# Shaping a nanobody against a CASTOR ACT domain protein

The target was a CASTOR ACT domain-containing protein from Archaeoglobales, possibly a single domain of it, and the binder was a 116-residue nanobody. Every structure and binding outcome here is a computational prediction, and none comes from an assay.

Target sequence: MIEFVGEEIEIHPERFAVVKLRSLPDVNYVAVVRNKYYEVVMPEKELVKLEKFVECETGYRLITLDINVPLDVVGYISKVSSALANAKVPILILSLYTDRILVKEEFLDKALSVLKELGFKVRR

Starting nanobody: QVQLVESGGGLVRTGGSLRLSCAASGSGSDIDIAKWYRQAPGLQREWIATILSTGATGYASSVEGRFTGSRENEETVYLYLNNLEPEDTAVYYCEVIFKGQRRSYWGQGTQVTVSS

Numbering runs sequentially along each chain and follows no antibody scheme. All substitutions were in the binder, and each step was made on the working design, the best one found up to that point.

## The site

The site comprised a helical stretch of the target (Glu44 to Lys49), a loop (Leu50 to Phe53), a strand (Val54 to Cys56), and the nearby Arg15, Glu57 and Thr58. In the starting model, the binder's CDR2 lay against the helix, while its Ile33, Lys35 and Ile97 gathered around the target's Phe53. Two CDR3 arginines, Arg102 and Arg103, formed salt bridges with the target's Glu55.

## CDR2 along the helix, CDR3 along the strand

Step 1. Once Ala56Leu was made, the predicted interaction with the target was strengthened. In CDR2, alanine had only grazed the target's Val48, whereas leucine packed against Val48, Glu44 and Lys45. Even charged residues offer nonpolar surface along their stems, and the longer side chain probably took advantage of it. The binder's Leu52 and Thr54 also gained contacts with the target's Glu44 and Arg15, respectively, although hydrogen bonds to the backbone of the target's loop were lost. Leu56 was carried forward.

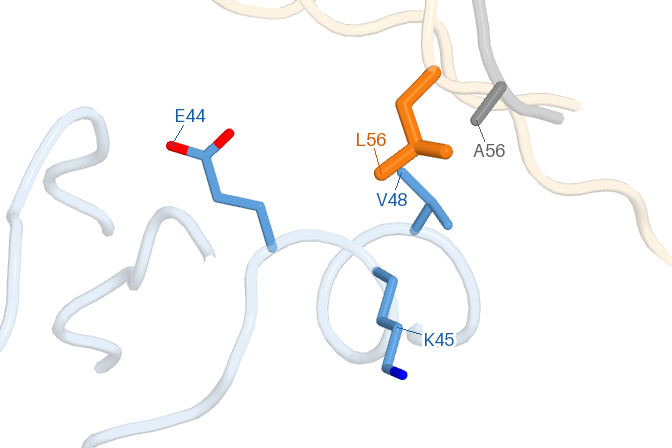
Ala56Leu beside the target's Glu44, Lys45 and Val48, with the old side chain in gray, the new one in orange and target residues in blue. Dashes in these pictures mark polar contacts in a single prediction; the text counts only contacts that most of the models share.

Step 2. There was reason to expect that Leu56Ile + Gly58Asn made binding much weaker. Leu56 had rested on the target's helix and the binder's Gly58 had just brushed Val48, but the variant could not be placed on the target with confidence. Isoleucine branches closer to the backbone than leucine, and asparagine adds bulk where glycine has none. Either could have disturbed the fit of CDR2, and both were discarded.

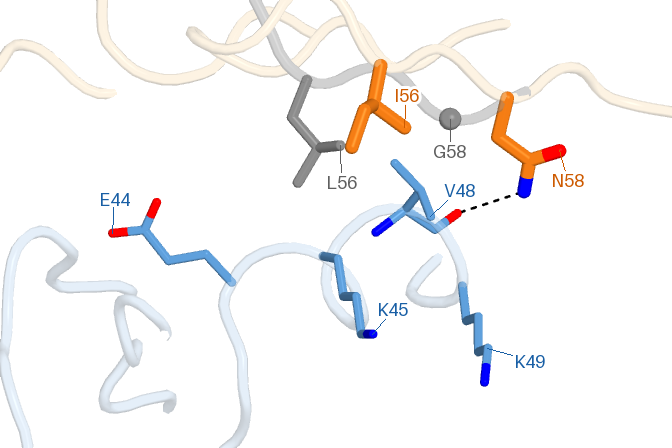
Leu56Ile + Gly58Asn with the target's Glu44, Lys45, Val48 and Lys49.

Step 3. With Leu56Ile + Arg102Lys in place, the binder was predicted to underperform the working design. Ile56 made only glancing contact with the target's Lys45 and Val48, and the neighboring CDR2 contacts gained in step 1 disappeared. In CDR3, Lys102 gave up arginine's salt bridge to the target's Glu55, instead packing on Glu55 and Glu57 and forming a backbone hydrogen bond with Cys56. Polar contacts returned elsewhere, including a salt bridge from the binder's Arg103. Poorer packing on the helix was a plausible cause, though the pair could not be separated. Neither was kept.

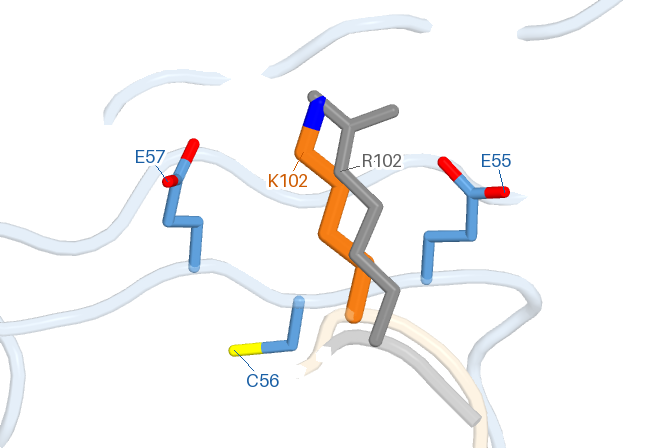
Arg102Lys beside the target's Glu55, Cys56 and Glu57.

Step 4. Per the model, Thr54Leu + Gly58Ser probably impaired recognition of the target severely. The binder's Thr54 had lain against the target's Arg15, and its Gly58 at the edge of Val48. No reliable complex emerged, so there were no new contacts to inspect. A larger, purely nonpolar residue may have suited Arg15 poorly, or serine may have crowded the helix. The working design stayed unchanged.

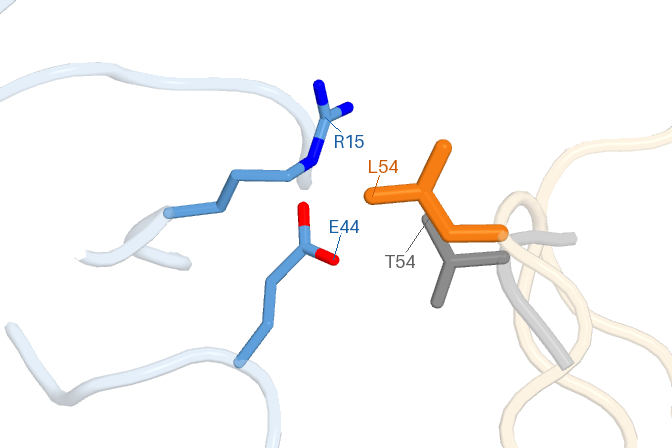
Thr54Leu near the target's Arg15 and Glu44.

Step 5. The Leu52Val variant's predicted affinity probably sank far below that of the working design. This CDR2 leucine had spanned the target's Glu44, Leu47 and Val48, and with valine the binding mode became uncertain. Valine is also hydrophobic, but it is shorter and branches at its first side-chain carbon, so it may have failed to reach across the patch. Leucine was retained.

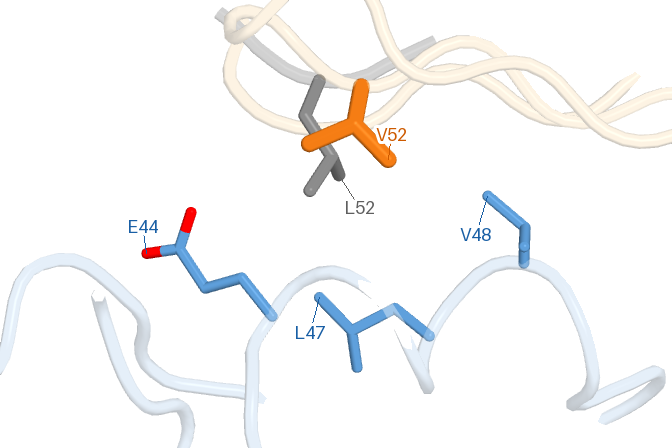
Leu52Val facing the target's Glu44, Leu47 and Val48.

## Contacts at the target's Thr58, Phe53 and Val48

Step 6. Once Asp32Asn + Gly58Ser was made, the modelled interaction was badly undermined. Asp32, in CDR1, had hydrogen-bonded to the target's Thr58, and the binder's Gly58 had lightly touched Val48. The variant yielded no dependable arrangement. Asparagine keeps aspartate's shape but removes its charge, which might have weakened that bond. However, Gly58Ser had also been part of step 4 and might account for both results. The pair was dropped.

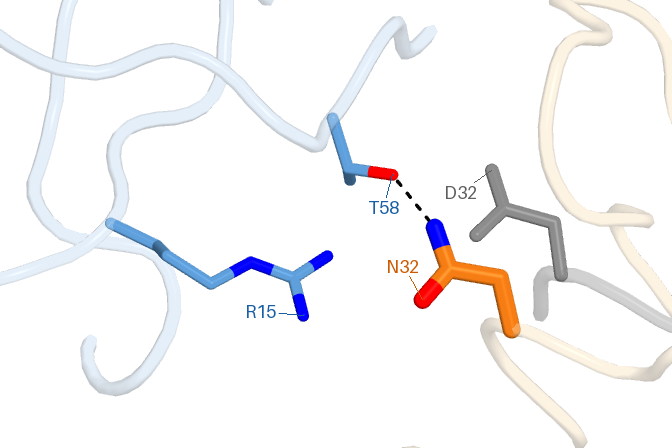
Asp32Asn near the target's Arg15 and Thr58.

Step 7. There was reason to expect that Ile97Trp made binding stronger. Both the old and new CDR3 side chains packed on the target's Phe53, but tryptophan's broad ring system probably covered the phenyl ring more fully. The binder's Lys35 also recovered its hydrogen bond to the backbone of the target's Leu50. Trp97 joined Leu56 in the working design.

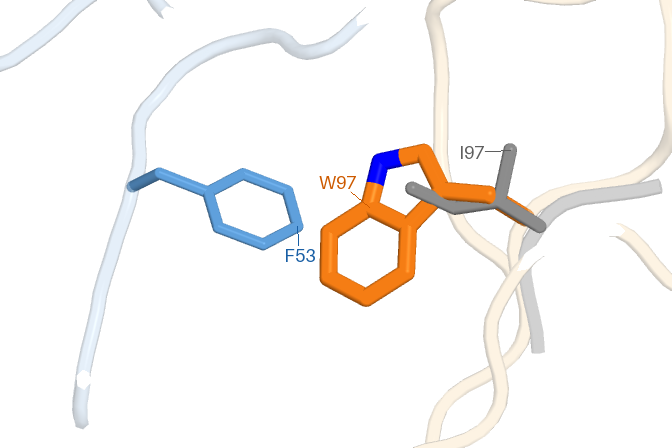
Ile97Trp against the target's Phe53.

Step 8. With Thr50Tyr in place, the binder was predicted to fall far short of the working design. The small CDR2 threonine had sat against the target's Val48, and the tyrosine variant found no convincing position on the target. The likeliest explanation was that this spot had too little room for a ring. Threonine stayed.

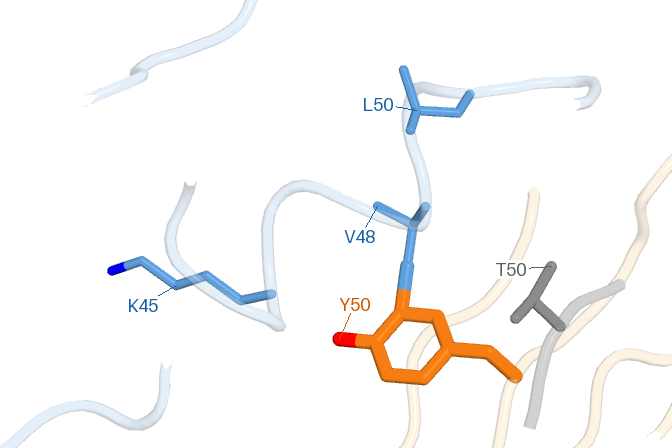
Thr50Tyr with the target's Lys45, Val48 and Leu50.

## The helix face and the acidic strand

Step 9. Per the model, Leu56Arg probably impaired recognition of the target. Arginine still packed on the target's Lys45 and Val48, but it lost leucine's contact with Glu44 and formed no salt bridge to it. The binder's Leu52 and Thr54 again lost their contacts with Glu44 and Arg15, and gains at its Tyr37 and Arg102 evidently did not compensate. A positive charge beside the target's Lys45 may have been a poor exchange for leucine's nonpolar tip. Leu56 remained.

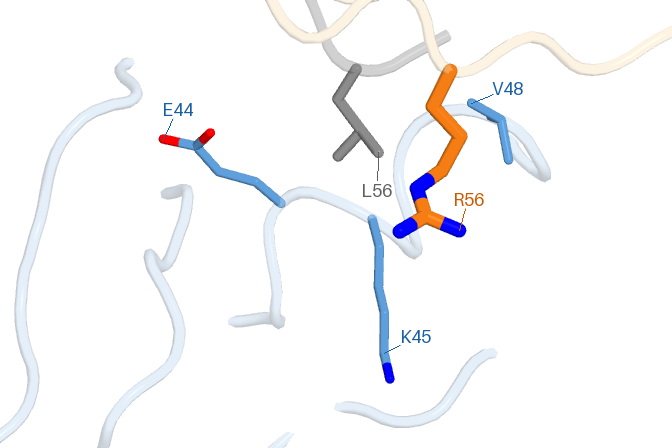
Leu56Arg beside the target's Glu44, Lys45 and Val48.

Step 10. The Arg102His variant's predicted affinity probably stayed level with that of the working design. Arginine's salt bridge to the target's Glu55 was replaced by only faint contact with Glu55 and Glu57. That a shorter, mostly neutral residue did about as well suggested that the bridge contributed little, as is common for ion pairs exposed to water. Histidine was not adopted.

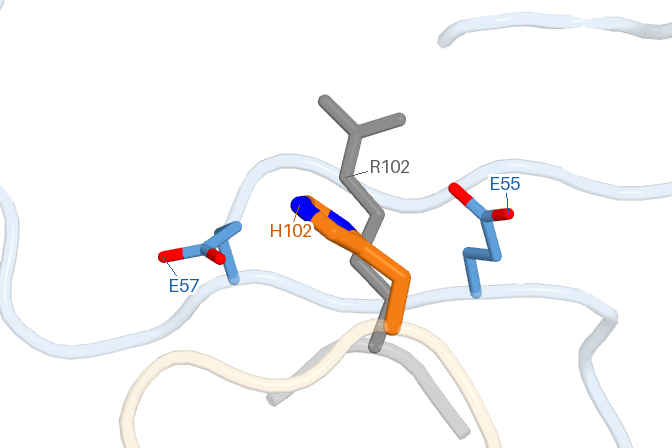
Arg102His near the target's Glu55 and Glu57.

Step 11. Once Leu52Met + Arg102Lys was made, the computed interaction was strengthened. Met52 kept leucine's contacts with the target's Glu44, Leu47 and Val48 and extended to Thr58, while Lys102 packed on Glu55 without a salt bridge. The design improved even though the binder's Ile33 lost contact with the target's Cys56 and Thr58, and its Leu56 with Val48. Methionine's long, flexible chain offered an attractive explanation, but neither substitution was tested alone, so the credit belonged to the pair. Both were carried forward.

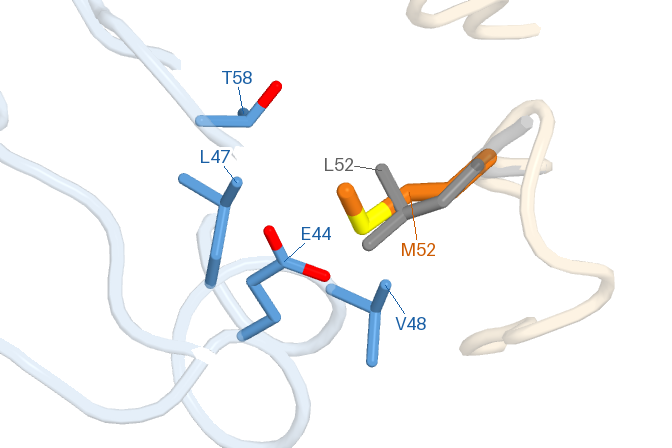
Leu52Met with the target's Glu44, Leu47, Val48 and Thr58.

Step 12. There was reason to expect that Met52Tyr made binding far weaker. Methionine had stretched from the target's helix to Thr58, and with tyrosine no trustworthy complex was obtained. Taken with valine and leucine, this suggested that the position needed a nonpolar chain long enough to reach the patch, yet more adaptable than a rigid ring. Met52 was kept.

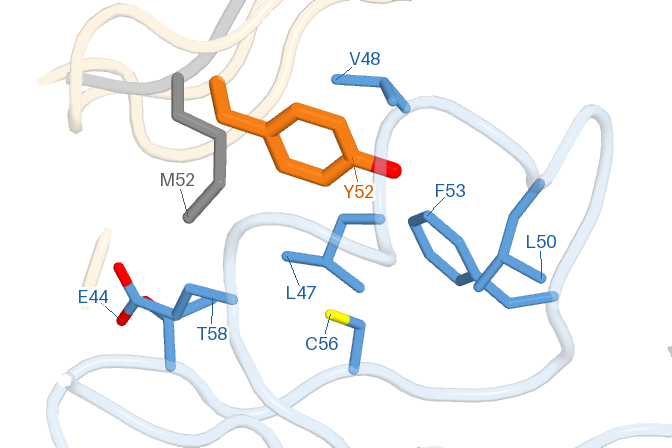
Met52Tyr among the target's Glu44, Leu47, Val48, Leu50, Phe53, Cys56 and Thr58.

## CDR1 and CDR2 around the helix and loop

Step 13. With Lys35Tyr + Leu56Tyr in place, the binder was predicted to underperform the working design by a wide margin. Lys35, in CDR1, had hydrogen-bonded to the backbone of the target's Leu50 and Glu51 and leaned on Phe53, while Leu56 had covered Glu44 and Lys45. The variant's placement was unresolved. Tyrosine cannot reproduce the way a lysine amino group serves several backbone carbonyls, but added bulk at position 56 could also have been responsible. Neither was retained.

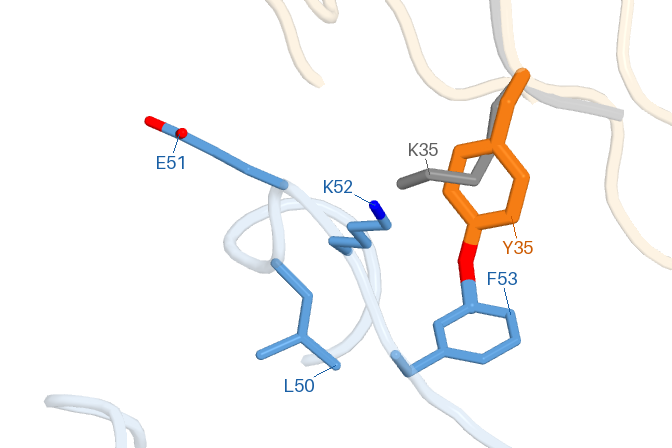
Lys35Tyr beside the target's Leu50, Glu51, Lys52 and Phe53.

Step 14. Per the model, Thr50Ile probably impaired recognition of the target greatly. Isoleucine packed on the target's Val48 just as threonine had. The binder's Met52 lost the target's Thr58 and its Leu56 lost Glu44, while Lys102 gained a backbone hydrogen bond with the target's Cys56. These modest shifts did not fully explain so large a drop. As with tyrosine, extra size may have displaced CDR2, and Thr50 was left in place.

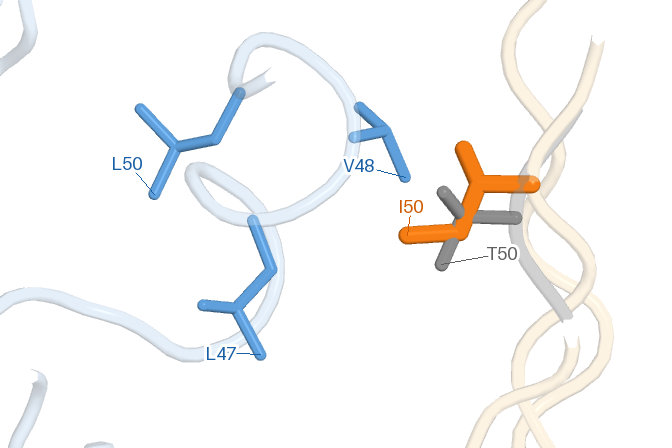
Thr50Ile next to the target's Leu47, Val48 and Leu50.

Step 15. The Asp32Tyr variant's predicted affinity probably sank far below that of the working design. Aspartate had supplied a hydrogen bond to the target's Thr58, and its replacement left no credible binding geometry. A bulky, neutral ring was presumably a poor stand-in for a short carboxylate at this polar contact. Asp32 was retained.

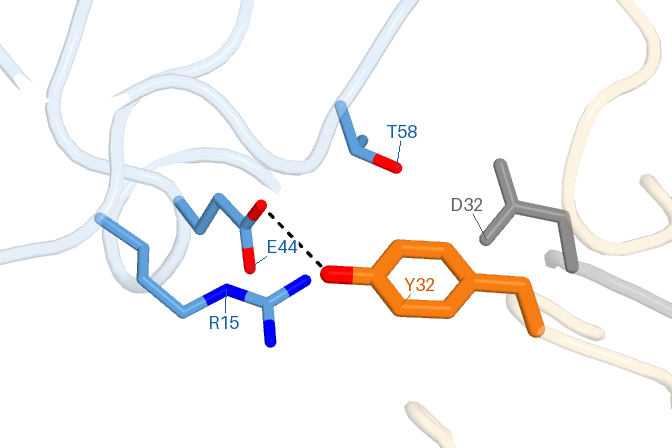
Asp32Tyr with the target's Arg15, Glu44 and Thr58.

Step 16. Once Gly58Gln was made, the predicted interaction was sharply undermined. The binder's glycine had scarcely met the target's Val48, yet with glutamine the complex could not be modelled confidently. This step isolated the position, and it agreed with the paired asparagine and serine variants. Glycine may have allowed a close approach to the helix, or a backbone shape that other residues disfavor. It was kept.

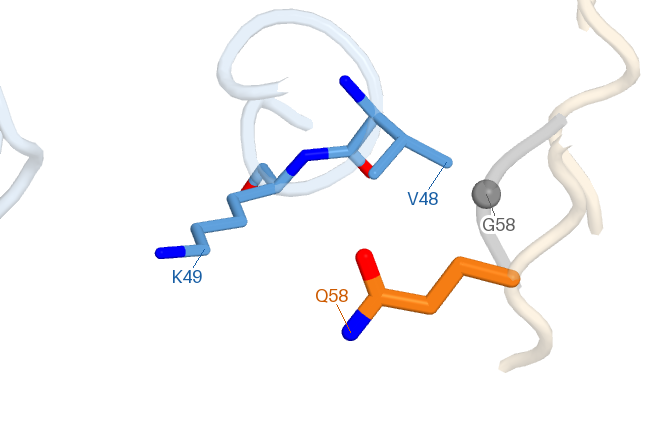
Gly58Gln beside the target's Val48 and Lys49.

## What the target wants from a binder

The best design came from step 11 and carried Leu52Met + Ala56Leu + Ile97Trp + Arg102Lys. It was predicted to bind far better than the starting nanobody, with moderate confidence in the modelled interface.

Final nanobody: QVQLVESGGGLVRTGGSLRLSCAASGSGSDIDIAKWYRQAPGLQREWIATIMSTGLTGYASSVEGRFTGSRENEETVYLYLNNLEPEDTAVYYCEVWFKGQKRSYWGQGTQVTVSS

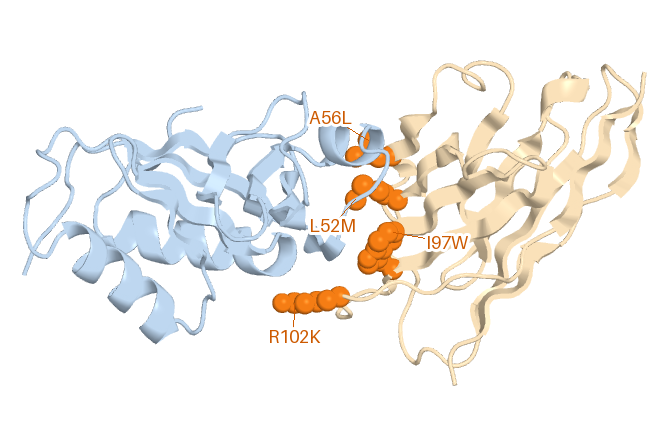
The whole final complex, with the target in pale blue, the binder in pale orange and side chains that differ from the start as orange spheres.

The predictions favored well-fitted nonpolar packing on two parts of the target. On the helix, they favored leucine at binder position 56 and a long aliphatic chain at 52, with methionine in the best design. At the target's Phe53, they favored tryptophan at binder position 97, alongside Ile33 and Lys35.

They also favored keeping the binder's Asp32 at the target's Thr58 and its Lys35 at the loop backbone, although Lys35 was only changed as part of a pair. Binder position 102 appeared tolerant, and a salt bridge from it to the target's Glu55 seemed dispensable.

The predictions argued against enlarging the binder's Thr50 or Gly58 next to the target's Val48, against valine or tyrosine at 52, against arginine at 56, and against tyrosine at 32. Added bulk was favored only in particular places, and the best design kept small residues on either side of its larger CDR2 side chains.